# Fitting a Nanobody to the Sheet Face of Acylphosphatase

A tryptophan stood out from the β-sheet of this bacterial acylphosphatase, with an arginine beside it and an aspartate-rich turn just beyond. A nanobody modelled against this face was altered in successive rounds, each applying script-chosen mutations to the running best. All structures and outcomes were computed, and none was confirmed by experiment.

Target sequence: MDEDRVTVGVTVAGRVQGVGFRAWTKAEAETLGLSGRVWNDADGTVGAILAGAPRAVQEMVDRLRKGPPSARVDTVDTQPMQDDPEPGFDVTN

Starting nanobody: QLQLVESGGGLVQAGGSMRLSCAASRNTGIFLAGWHRQAPGKQRELVAKIFSSSTYYADSVKGRFTISRDNTKNTVYLQMNSLKVEDTAVYYCAARFADDPDKYWGQGTQVTVSS

A model of the two together, with the target as the first chain:
């Protein structure tokens, strides 16, 4: 029986850089068993790619709408994607 | 290894237009792409970024530059209108691919705007 997997791209806007957002995202994604990456962008946003079971991906998106305690998340935009990242979740440039 | 190739740069008179292209050699789709530029003696700056239907533009180019992509050709474009001498720079494409979301850079293409 094949396991369903989805991949989404995510952009998070708000006061989200310099507040531990990427480290928090990695920890949450690892708890949820997700593959992907998280990074800061030069426009002040945090970007991510999340891959895994649909329910785990949706839960991660819901957590990103809140963020860690020191962040203020204004928006979370998502894009469905077809490709699948390497296993593991990490911070990247 | 370069997975992105820019083209379309060159010499143009102020007030003119130019379209840059960035073709991915990788067979997987680009999910996030951007154009950066670096003028002599300056730091590289983000000029435009595209993710899904969301776009970002630096204040210095808003209203003059348009980023777009053609997923059937795995190519990203930067349409530059009303060019100014200040737009002279090497323009770099940057992209992330879903199967390897680390940032990749092209080699750059020179844009020179003459008065």
């Amino acid at each position: 029986m094949d396991e369903d997997r989805v991949t989404v791209g995510v952009t998070v806007a708000g006061r989200v850089q310099g507040v531990g957002f990427r480290a928090w995202t990695k920890a949450e994604a690892e708890t949820l068993g997700l593959s992907g990456r998280v990074w800061n962008d030069a426009d002040g946003t945090v970007g991510a790619i999340l891959a895994g079971a649909p329910r785990a991906v949706q839960e991660m998106v819901d957590r990103l709408r809140k963020g860690p305690p020191s962040a203020r998340v204004d928006t979370v935009d998502t894009q469905p994607m077809q490709d699948d990242p390497e296993p593991g979740f990490d911070v990247t440039n | 290894q370069l997975q992105l190739v820019e083209s379309g740069g060159g010499l143009v008179q102020a007030g003119g237009s130019m379209r840059l292209s960035c073709a991915a050699s990788r067979n997987t789709g680009i999910f996030l792409a951007g154009w950066h530029r670096q003028a002599p003696g300056k730091q590289r700056e983000l000029v435009a970024k595209i993710f899904s239907s969301s776009t970002y533009y630096a204040d210095s180019v808003k209203g003059r530059f348009t980023i777009s992509r053609d997923n059937t050709k795995n190519t990203v474009y930067l349409q530059m209108n009303s060019l100014k001498v200040e737009d002279t720079a090497v323009y770099y494409c940057a992209a992330r691919f879903a199967d390897d979301p680390d940032k990749y850079w092209g080699q750059g293409t020179q844009v020179t705007v003459s008065s």

Residues were numbered sequentially along each chain, without an antibody numbering scheme.

## 1. Arg96 to Tyr

The first mutation replaced Arg96 in the binder's CDR3, which lay against target Trp39 and hydrogen-bonded to the backbone of Asn93. Predicted affinity fell steeply. The tyrosine variant could not be placed reliably on the target, suggesting that a rigid phenol was a poor substitute for arginine's flexible reach and positive charge.

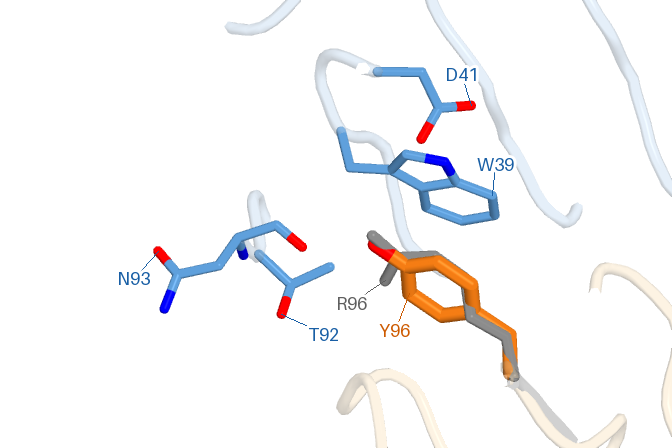
Arg96 to Tyr, overlaid on the earlier pose, with the old side chain gray, the new one orange and target Trp39, Asp41, Thr92 and Asn93 blue. Dashes in these pictures mark polar contacts in a single prediction; the text follows the consensus of the predictions, so the two can differ.

## 2. Asp102 to Ser

Further along CDR3, Asp102, which hydrogen-bonded to target Thr92, became serine. Predicted affinity stayed about level, and the starting design was retained. Serine only grazed Thr92, while binder Arg96 gained a salt bridge to target Asp41. The lost bond was either worth little or offset elsewhere.

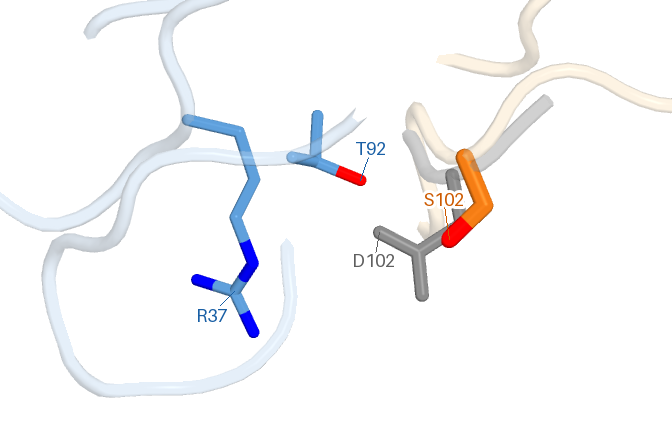
Asp102 to Ser beside target Arg37 and Thr92.

## 3. Asp102 to Glu

The same partner of target Thr92 was lengthened to glutamate. The calculation showed no real preference, and the mutation was set aside. Glu102 found no lasting contact, so the Thr92 bond again looked dispensable. The backbones of binder Phe97 and Ala98 bonded to target Arg37, while binder Pro101 left Arg37 and Ile49.

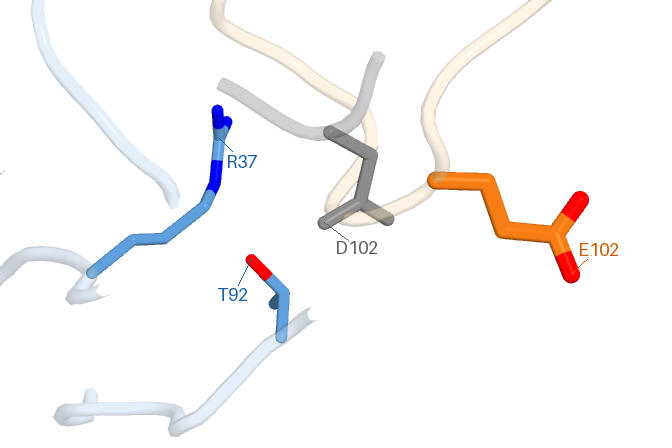
Asp102 to Glu near target Arg37 and Thr92.

## 4. Thr28 to Ala, Phe51 to His, Asp99 to Tyr and Asp100 to Arg

Binder Thr28 had rested on target Asp83, and Phe51 on Gly9, Val10, Thr11 and Gln79. Asp99 skimmed the target's Asp83 loop, and Asp100 had no regular partner. The combination was disfavored by the calculation.

His51 hydrogen-bonded to Thr11, Tyr99 met Asp83, and the Arg100 backbone bonded to target Arg37, but CDR1 largely let go of Asp83. The new contacts apparently failed to cover the losses, though no single mutation could be blamed.

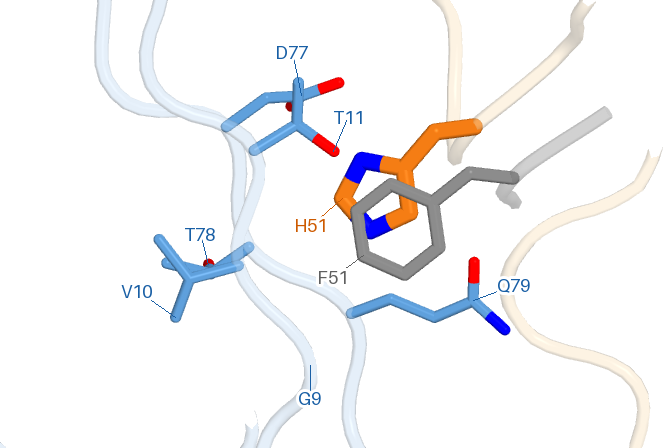
Phe51 to His among target Val10, Thr11, Asp77, Thr78 and Gln79.

## 5. Lys49 to Asn

Lys49 in CDR2 formed salt bridges with target Asp41 and Asp43 and a hydrogen bond with Thr45. With asparagine in its place, predicted affinity decreased sharply. No dependable binding geometry emerged, probably because a short, neutral amide could neither span the acidic turn nor balance its charge.

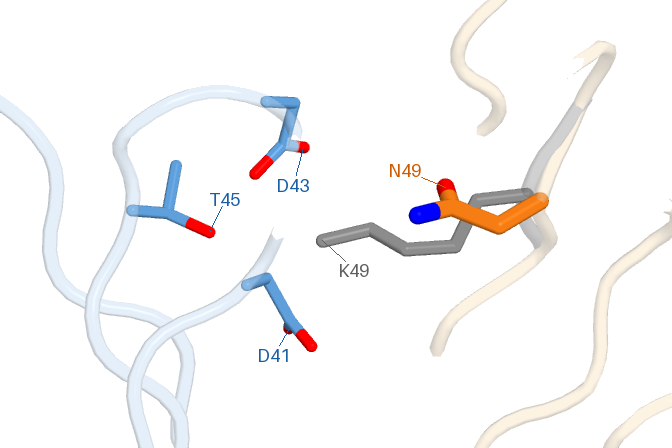
Lys49 to Asn, superposed on the earlier pose, with target Asp41, Asp43 and Thr45.

## 6. Asp100 to Tyr

Binder Asp100, which had no consistent contact with the target, became tyrosine. Predicted affinity rose, and this variant became the running best.

The backbones of Tyr100, Phe97 and Ala98 now all hydrogen-bonded to target Arg37, while binder Pro101 lost its packing and Gly29 its bond to target Asp83. Tyrosine may have encouraged a suitable loop shape, or helped by removing a negative charge near an acidic surface. The Phe97 and Ala98 bonds alone seemed insufficient, having appeared without benefit in round 3.

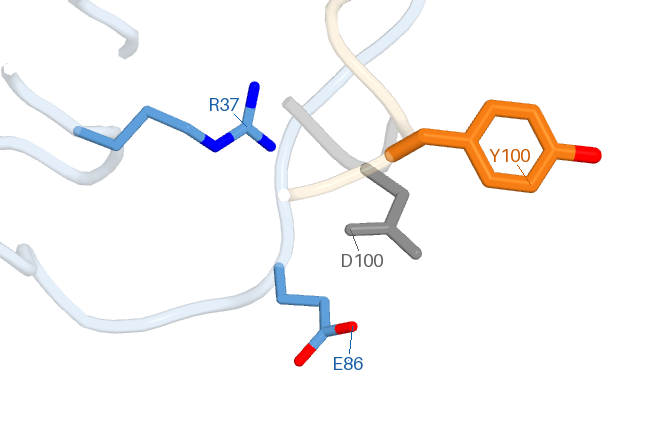
Asp100 to Tyr with target Arg37 and Glu86.

## 7. Tyr56 to Lys

Lysine replaced Tyr56 of CDR2, which leaned on target Asp43. A large fall in predicted affinity followed. Yet Lys56 formed a salt bridge with Asp43 and a hydrogen bond to its backbone, while framework Leu46 lost contact with target Ala42. These contacts did not explain so large a penalty, although an exposed ion pair often barely repays the cost of shedding water.

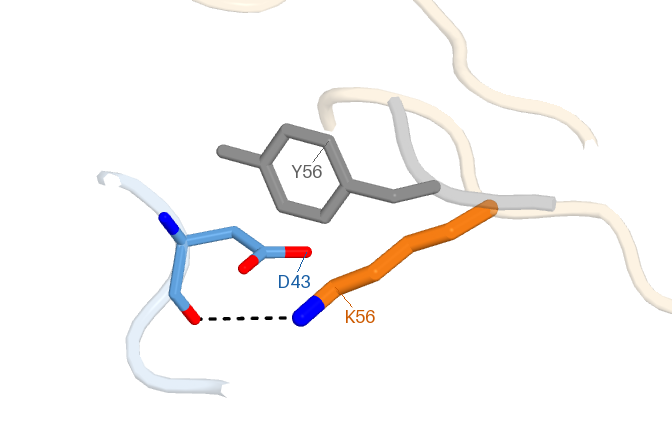
Tyr56 to Lys next to target Asp43.

## 8. Lys49 to Leu, Phe51 to Asn, Phe97 to Met and Pro101 to Glu

In the running best, Lys49 paired with the acidic turn and Phe51 covered the target strands around Thr11 and Gln79. The Phe97 backbone bonded to target Arg37, which Pro101 merely brushed. The calculation strongly disfavored these mutations and gave no trustworthy arrangement of the complex. Losing the lysine was a plausible cause, given round 5, but the others could have contributed.

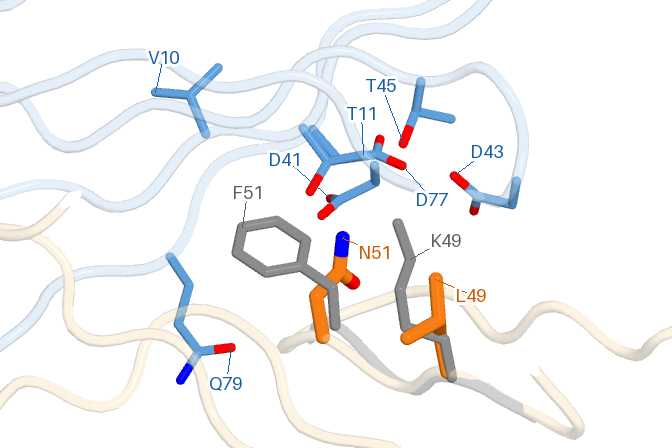
Phe51 to Asn and Lys49 to Leu, overlaid on the earlier pose, with target Thr11, Asp41, Asp43 and Gln79.

## 9. Ser52 to Lys, Ser54 to Arg, Ala98 to Leu and Asp99 to Lys

Binder Ser52 bonded through its backbone to target Gln79, and Ser54 hydrogen-bonded to Asp77. Ala98 touched target Met81 and Asp83 besides holding Arg37, and Asp99 sat against the similarly charged Asp83. Predicted affinity increased, and all four mutations were carried forward.

Lys52 lay along Gln79 and Met81, and Arg54 made a salt bridge with Asp77. Leu98 kept the Arg37 bond, while Lys99 had no settled partner. Binder Phe51 shifted onto target Trp39 and, like Ser53, gained a backbone bond to Gln79. Better charge matching with an acidic surface was a likely reason, though the contributions were not separated.

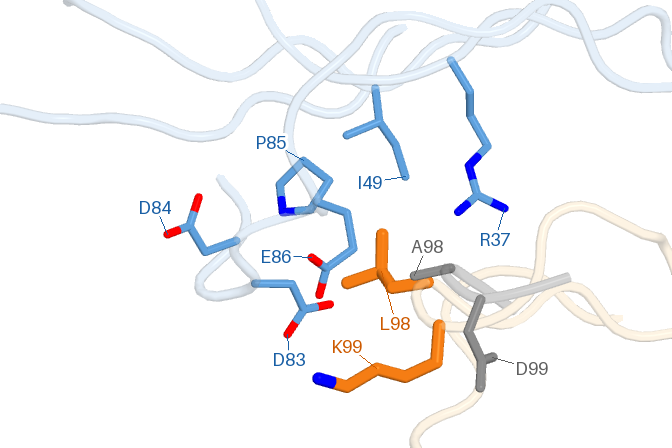
Ala98 to Leu and Asp99 to Lys, with the old binder overlaid on the new pose, near target Arg37, Asp83, Asp84 and Glu86.

## 10. Lys52 to Ser, Arg54 to Ser, Leu98 to Ala and Lys103 to Pro

Three reversions removed the binder side chains lying on target Gln79, Asp77 and Asp83, and proline replaced Lys103, which scarcely reached target Asn93. Predicted affinity was essentially unchanged, so the running best stood.

The earlier contacts largely returned, and the Asp77 salt bridge disappeared at no evident cost. Because Lys99 remained, relief of repulsion from Asp83 became a likelier explanation for round 9, although Pro103 clouded the comparison.

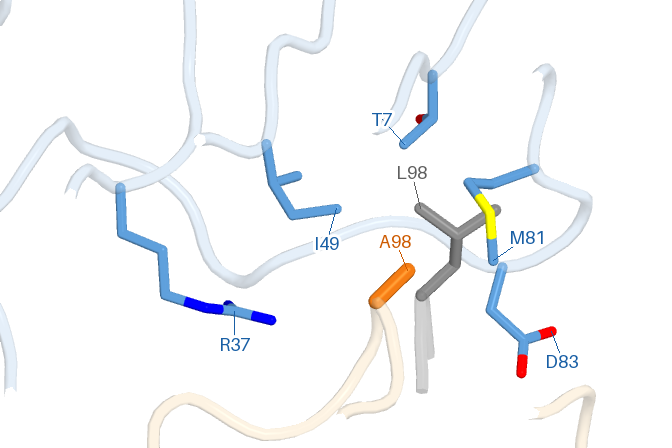
Leu98 to Ala, with the old binder overlaid on the new pose, beside target Arg37, Met81 and Asp83.

## 11. Leu32 to Tyr, Tyr56 to Glu, Arg96 to Phe and Pro101 to Val

Binder Leu32 and Arg96 both pressed on target Trp39, whereas Tyr56 now only skimmed Asp43, as Pro101 did Arg37 and Thr92. Predicted affinity fell heavily, and the binder's placement became uncertain. Disturbed packing around Trp39 and a new carboxylate near Asp43 were both possible causes.

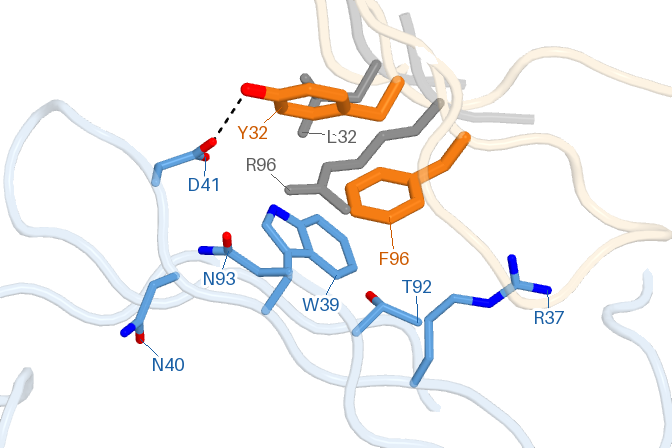
Arg96 to Phe and Leu32 to Tyr around target Arg37, Trp39, Asp41 and Asn93.

## 12. Ser53 to Thr, Arg54 to Ser, Arg96 to Tyr and Leu98 to Ala

These binder positions engaged target Gln79, Asp77, Trp39 and Asp83, respectively. The variant was strongly disfavored by the calculation. Thr53 let go of Gln79, and although Tyr96 kept contact with Trp39 and the Asn93 backbone, binder Leu32 and Phe51 came off the tryptophan. Since the reversions at 54 and 98 had been tolerated in round 10, suspicion fell on Tyr96 and possibly Thr53.

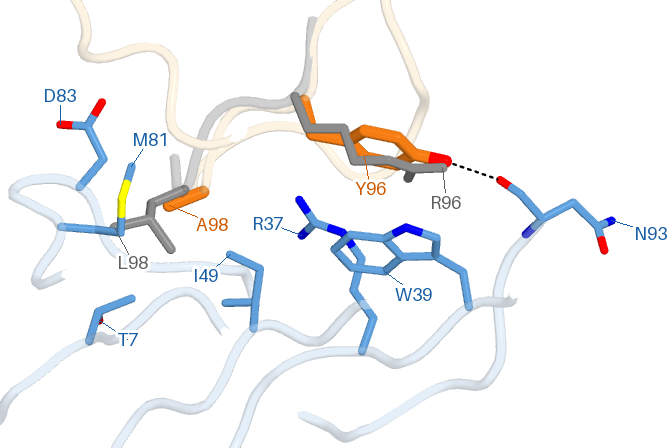
Leu98 to Ala and Arg96 to Tyr, with the old binder superposed on the new pose, near target Trp39, Asp83 and Asn93.

## 13. Leu32 to Val, Arg54 to Asn, Phe97 to Ala and Leu98 to Asp

Binder Leu32 touched target Trp39, Arg54 paired with Asp77, and the Phe97 and Leu98 backbones held Arg37. Predicted affinity decreased greatly. The binder shifted, Val32 and Ala97 lost steady contact, and Asn54 kept only a hydrogen bond to Asp77. Asp98 gave up Arg37 and sat close to target Asp83, so repulsion may have compounded the lost contacts.

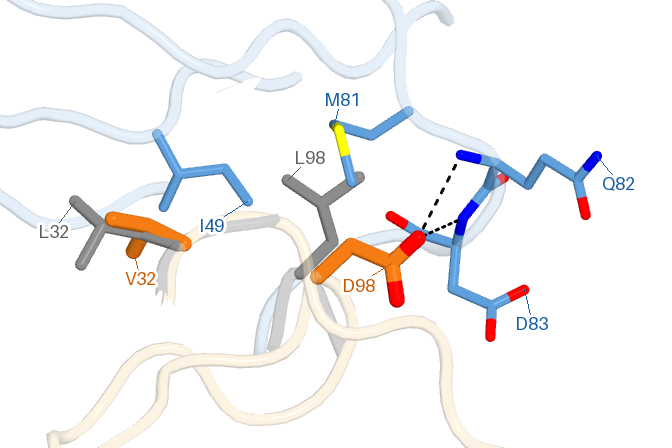
Leu98 to Asp and Leu32 to Val, with the old binder overlaid on the new pose, and target Ile49, Met81, Gln82 and Asp83.

## 14. Arg96 to Ile

Binder Arg96, still resting on target Trp39 and bonded to the Asn93 backbone, became isoleucine. The result was a steep fall in predicted affinity, with no credible docked structure. A branched hydrocarbon thus served no better than the aromatic rings, implying that this position needed arginine's charge or reach as well as packing.

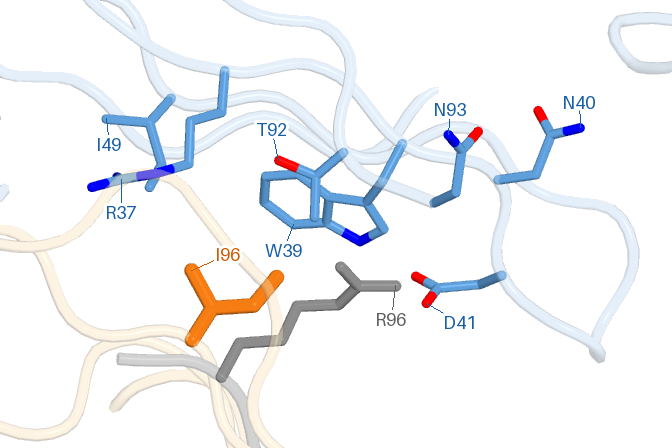
Arg96 to Ile beside target Trp39, Asp41 and Asn93.

## 15. Lys49 to Phe

Phenylalanine took the place of binder Lys49, the partner of target Asp41, Asp43 and Thr45. The calculation disfavored it by a wide margin and could not settle the binder on the target. Both a small polar residue and a large nonpolar one had now fared poorly here, pointing to the missing positive charge.

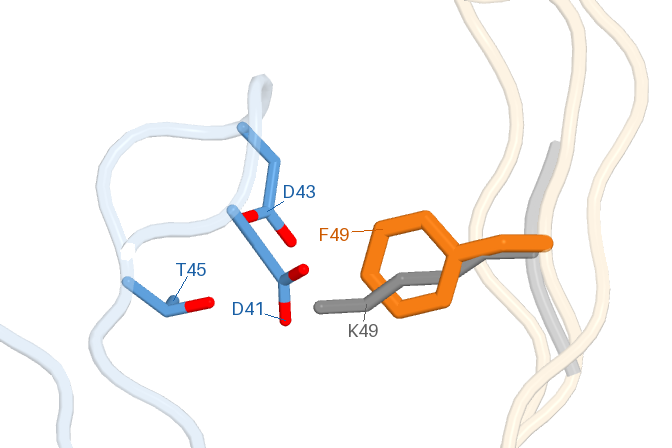
Lys49 to Phe facing target Asp41, Asp43 and Thr45.

## 16. Phe51 to Ile

Binder Phe51 lay over target Gly9 and Trp39, its backbone bonded to Gln79. On mutation to isoleucine, predicted affinity fell sharply. Ile51 kept the backbone bond but left Gly9 and Trp39, and binder Ser53 lost its bonds to Gln79. Glycine leaves a hollow in a sheet, which a flat ring probably filled better than a branched chain.

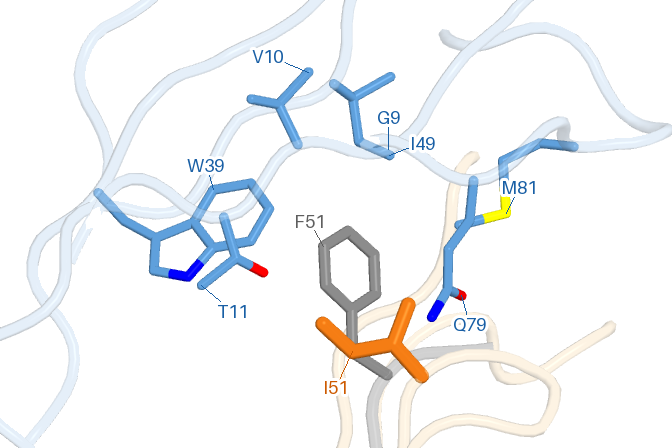
Phe51 to Ile over target Gly9, Trp39 and Gln79.

## 17. Tyr56 to Val

Binder Tyr56, in only glancing contact with target Asp43, became valine. Predicted affinity decreased. Valine touched Asp43 just as lightly, so the contacts offered no explanation. Taken with round 7, the result hinted that tyrosine supported the shape of CDR2.

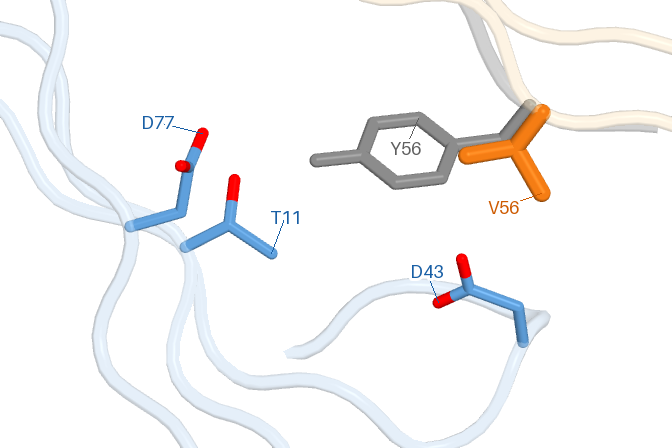
Tyr56 to Val with target Thr11, Asp43 and Asp77.

## 18. Lys52 to Ser, Arg54 to Ser, Arg96 to Tyr and Leu98 to Ala

The reversions of round 10, facing target Gln79, Asp77 and Asp83, were combined with replacement of the binder arginine on Trp39. Predicted affinity fell far below that of the running best. Tyr96 lay against Trp39 and even hydrogen-bonded to it, while the reverted residues resumed their earlier contacts. Their previous tolerance made the loss of Arg96 the likeliest cause.

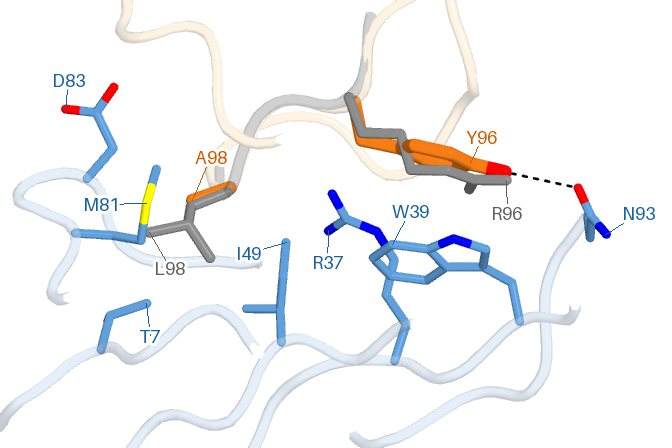
Leu98 to Ala and Arg96 to Tyr, with the old binder overlaid on the new pose, among target Arg37, Trp39, Met81 and Asp83.

## What the target asked of a binder

The best design overall came from round 9 and carried Ser52 to Lys, Ser54 to Arg, Ala98 to Leu, Asp99 to Lys and the earlier Asp100 to Tyr. Its predicted affinity was far above that of the starting nanobody, and its interface was modelled with moderate confidence.

Final sequence: QLQLVESGGGLVQAGGSMRLSCAASRNTGIFLAGWHRQAPGKQRELVAKIFKSRTYYADSVKGRFTISRDNTKNTVYLQMNSLKVEDTAVYYCAARFLKYPDKYWGQGTQVTVSS

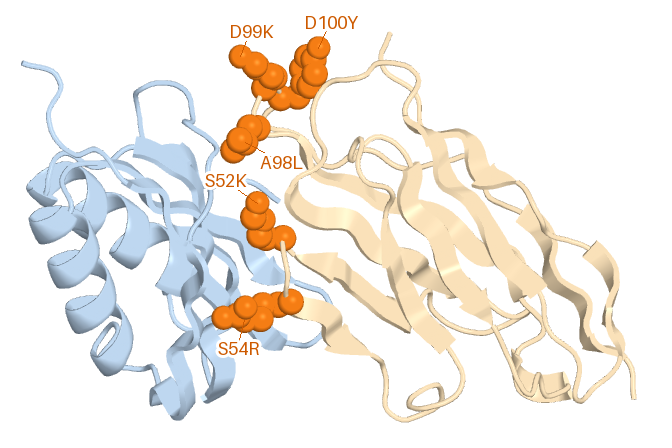
The final complex, with the target pale blue, the binder pale orange and side chains differing from the start as orange spheres.

The predictions favored a binder that surrounded target Trp39 with nonpolar Phe31 and Leu32, an aromatic ring at 51 and arginine at 96, while Lys49 answered the charge of target Asp41 and Asp43. Tyrosine was preferred at binder position 56 despite its modest contact. Backbone hydrogen bonds secured the flanks, from binder residues 51 and 53 to target Gln79 and from 97, 98 and 100 to target Arg37.

The calculation also favored tyrosine over aspartate at binder position 100 and, less certainly, lysine at 99. Positions 52, 54 and 98 appeared to accept small or large side chains, and 102 tolerated serine or glutamate. The changes to avoid, by these predictions, were neutral replacements for Lys49 or Arg96, loss of the rings at 51 or 56, and probably acidic side chains facing the target's Asp83 loop.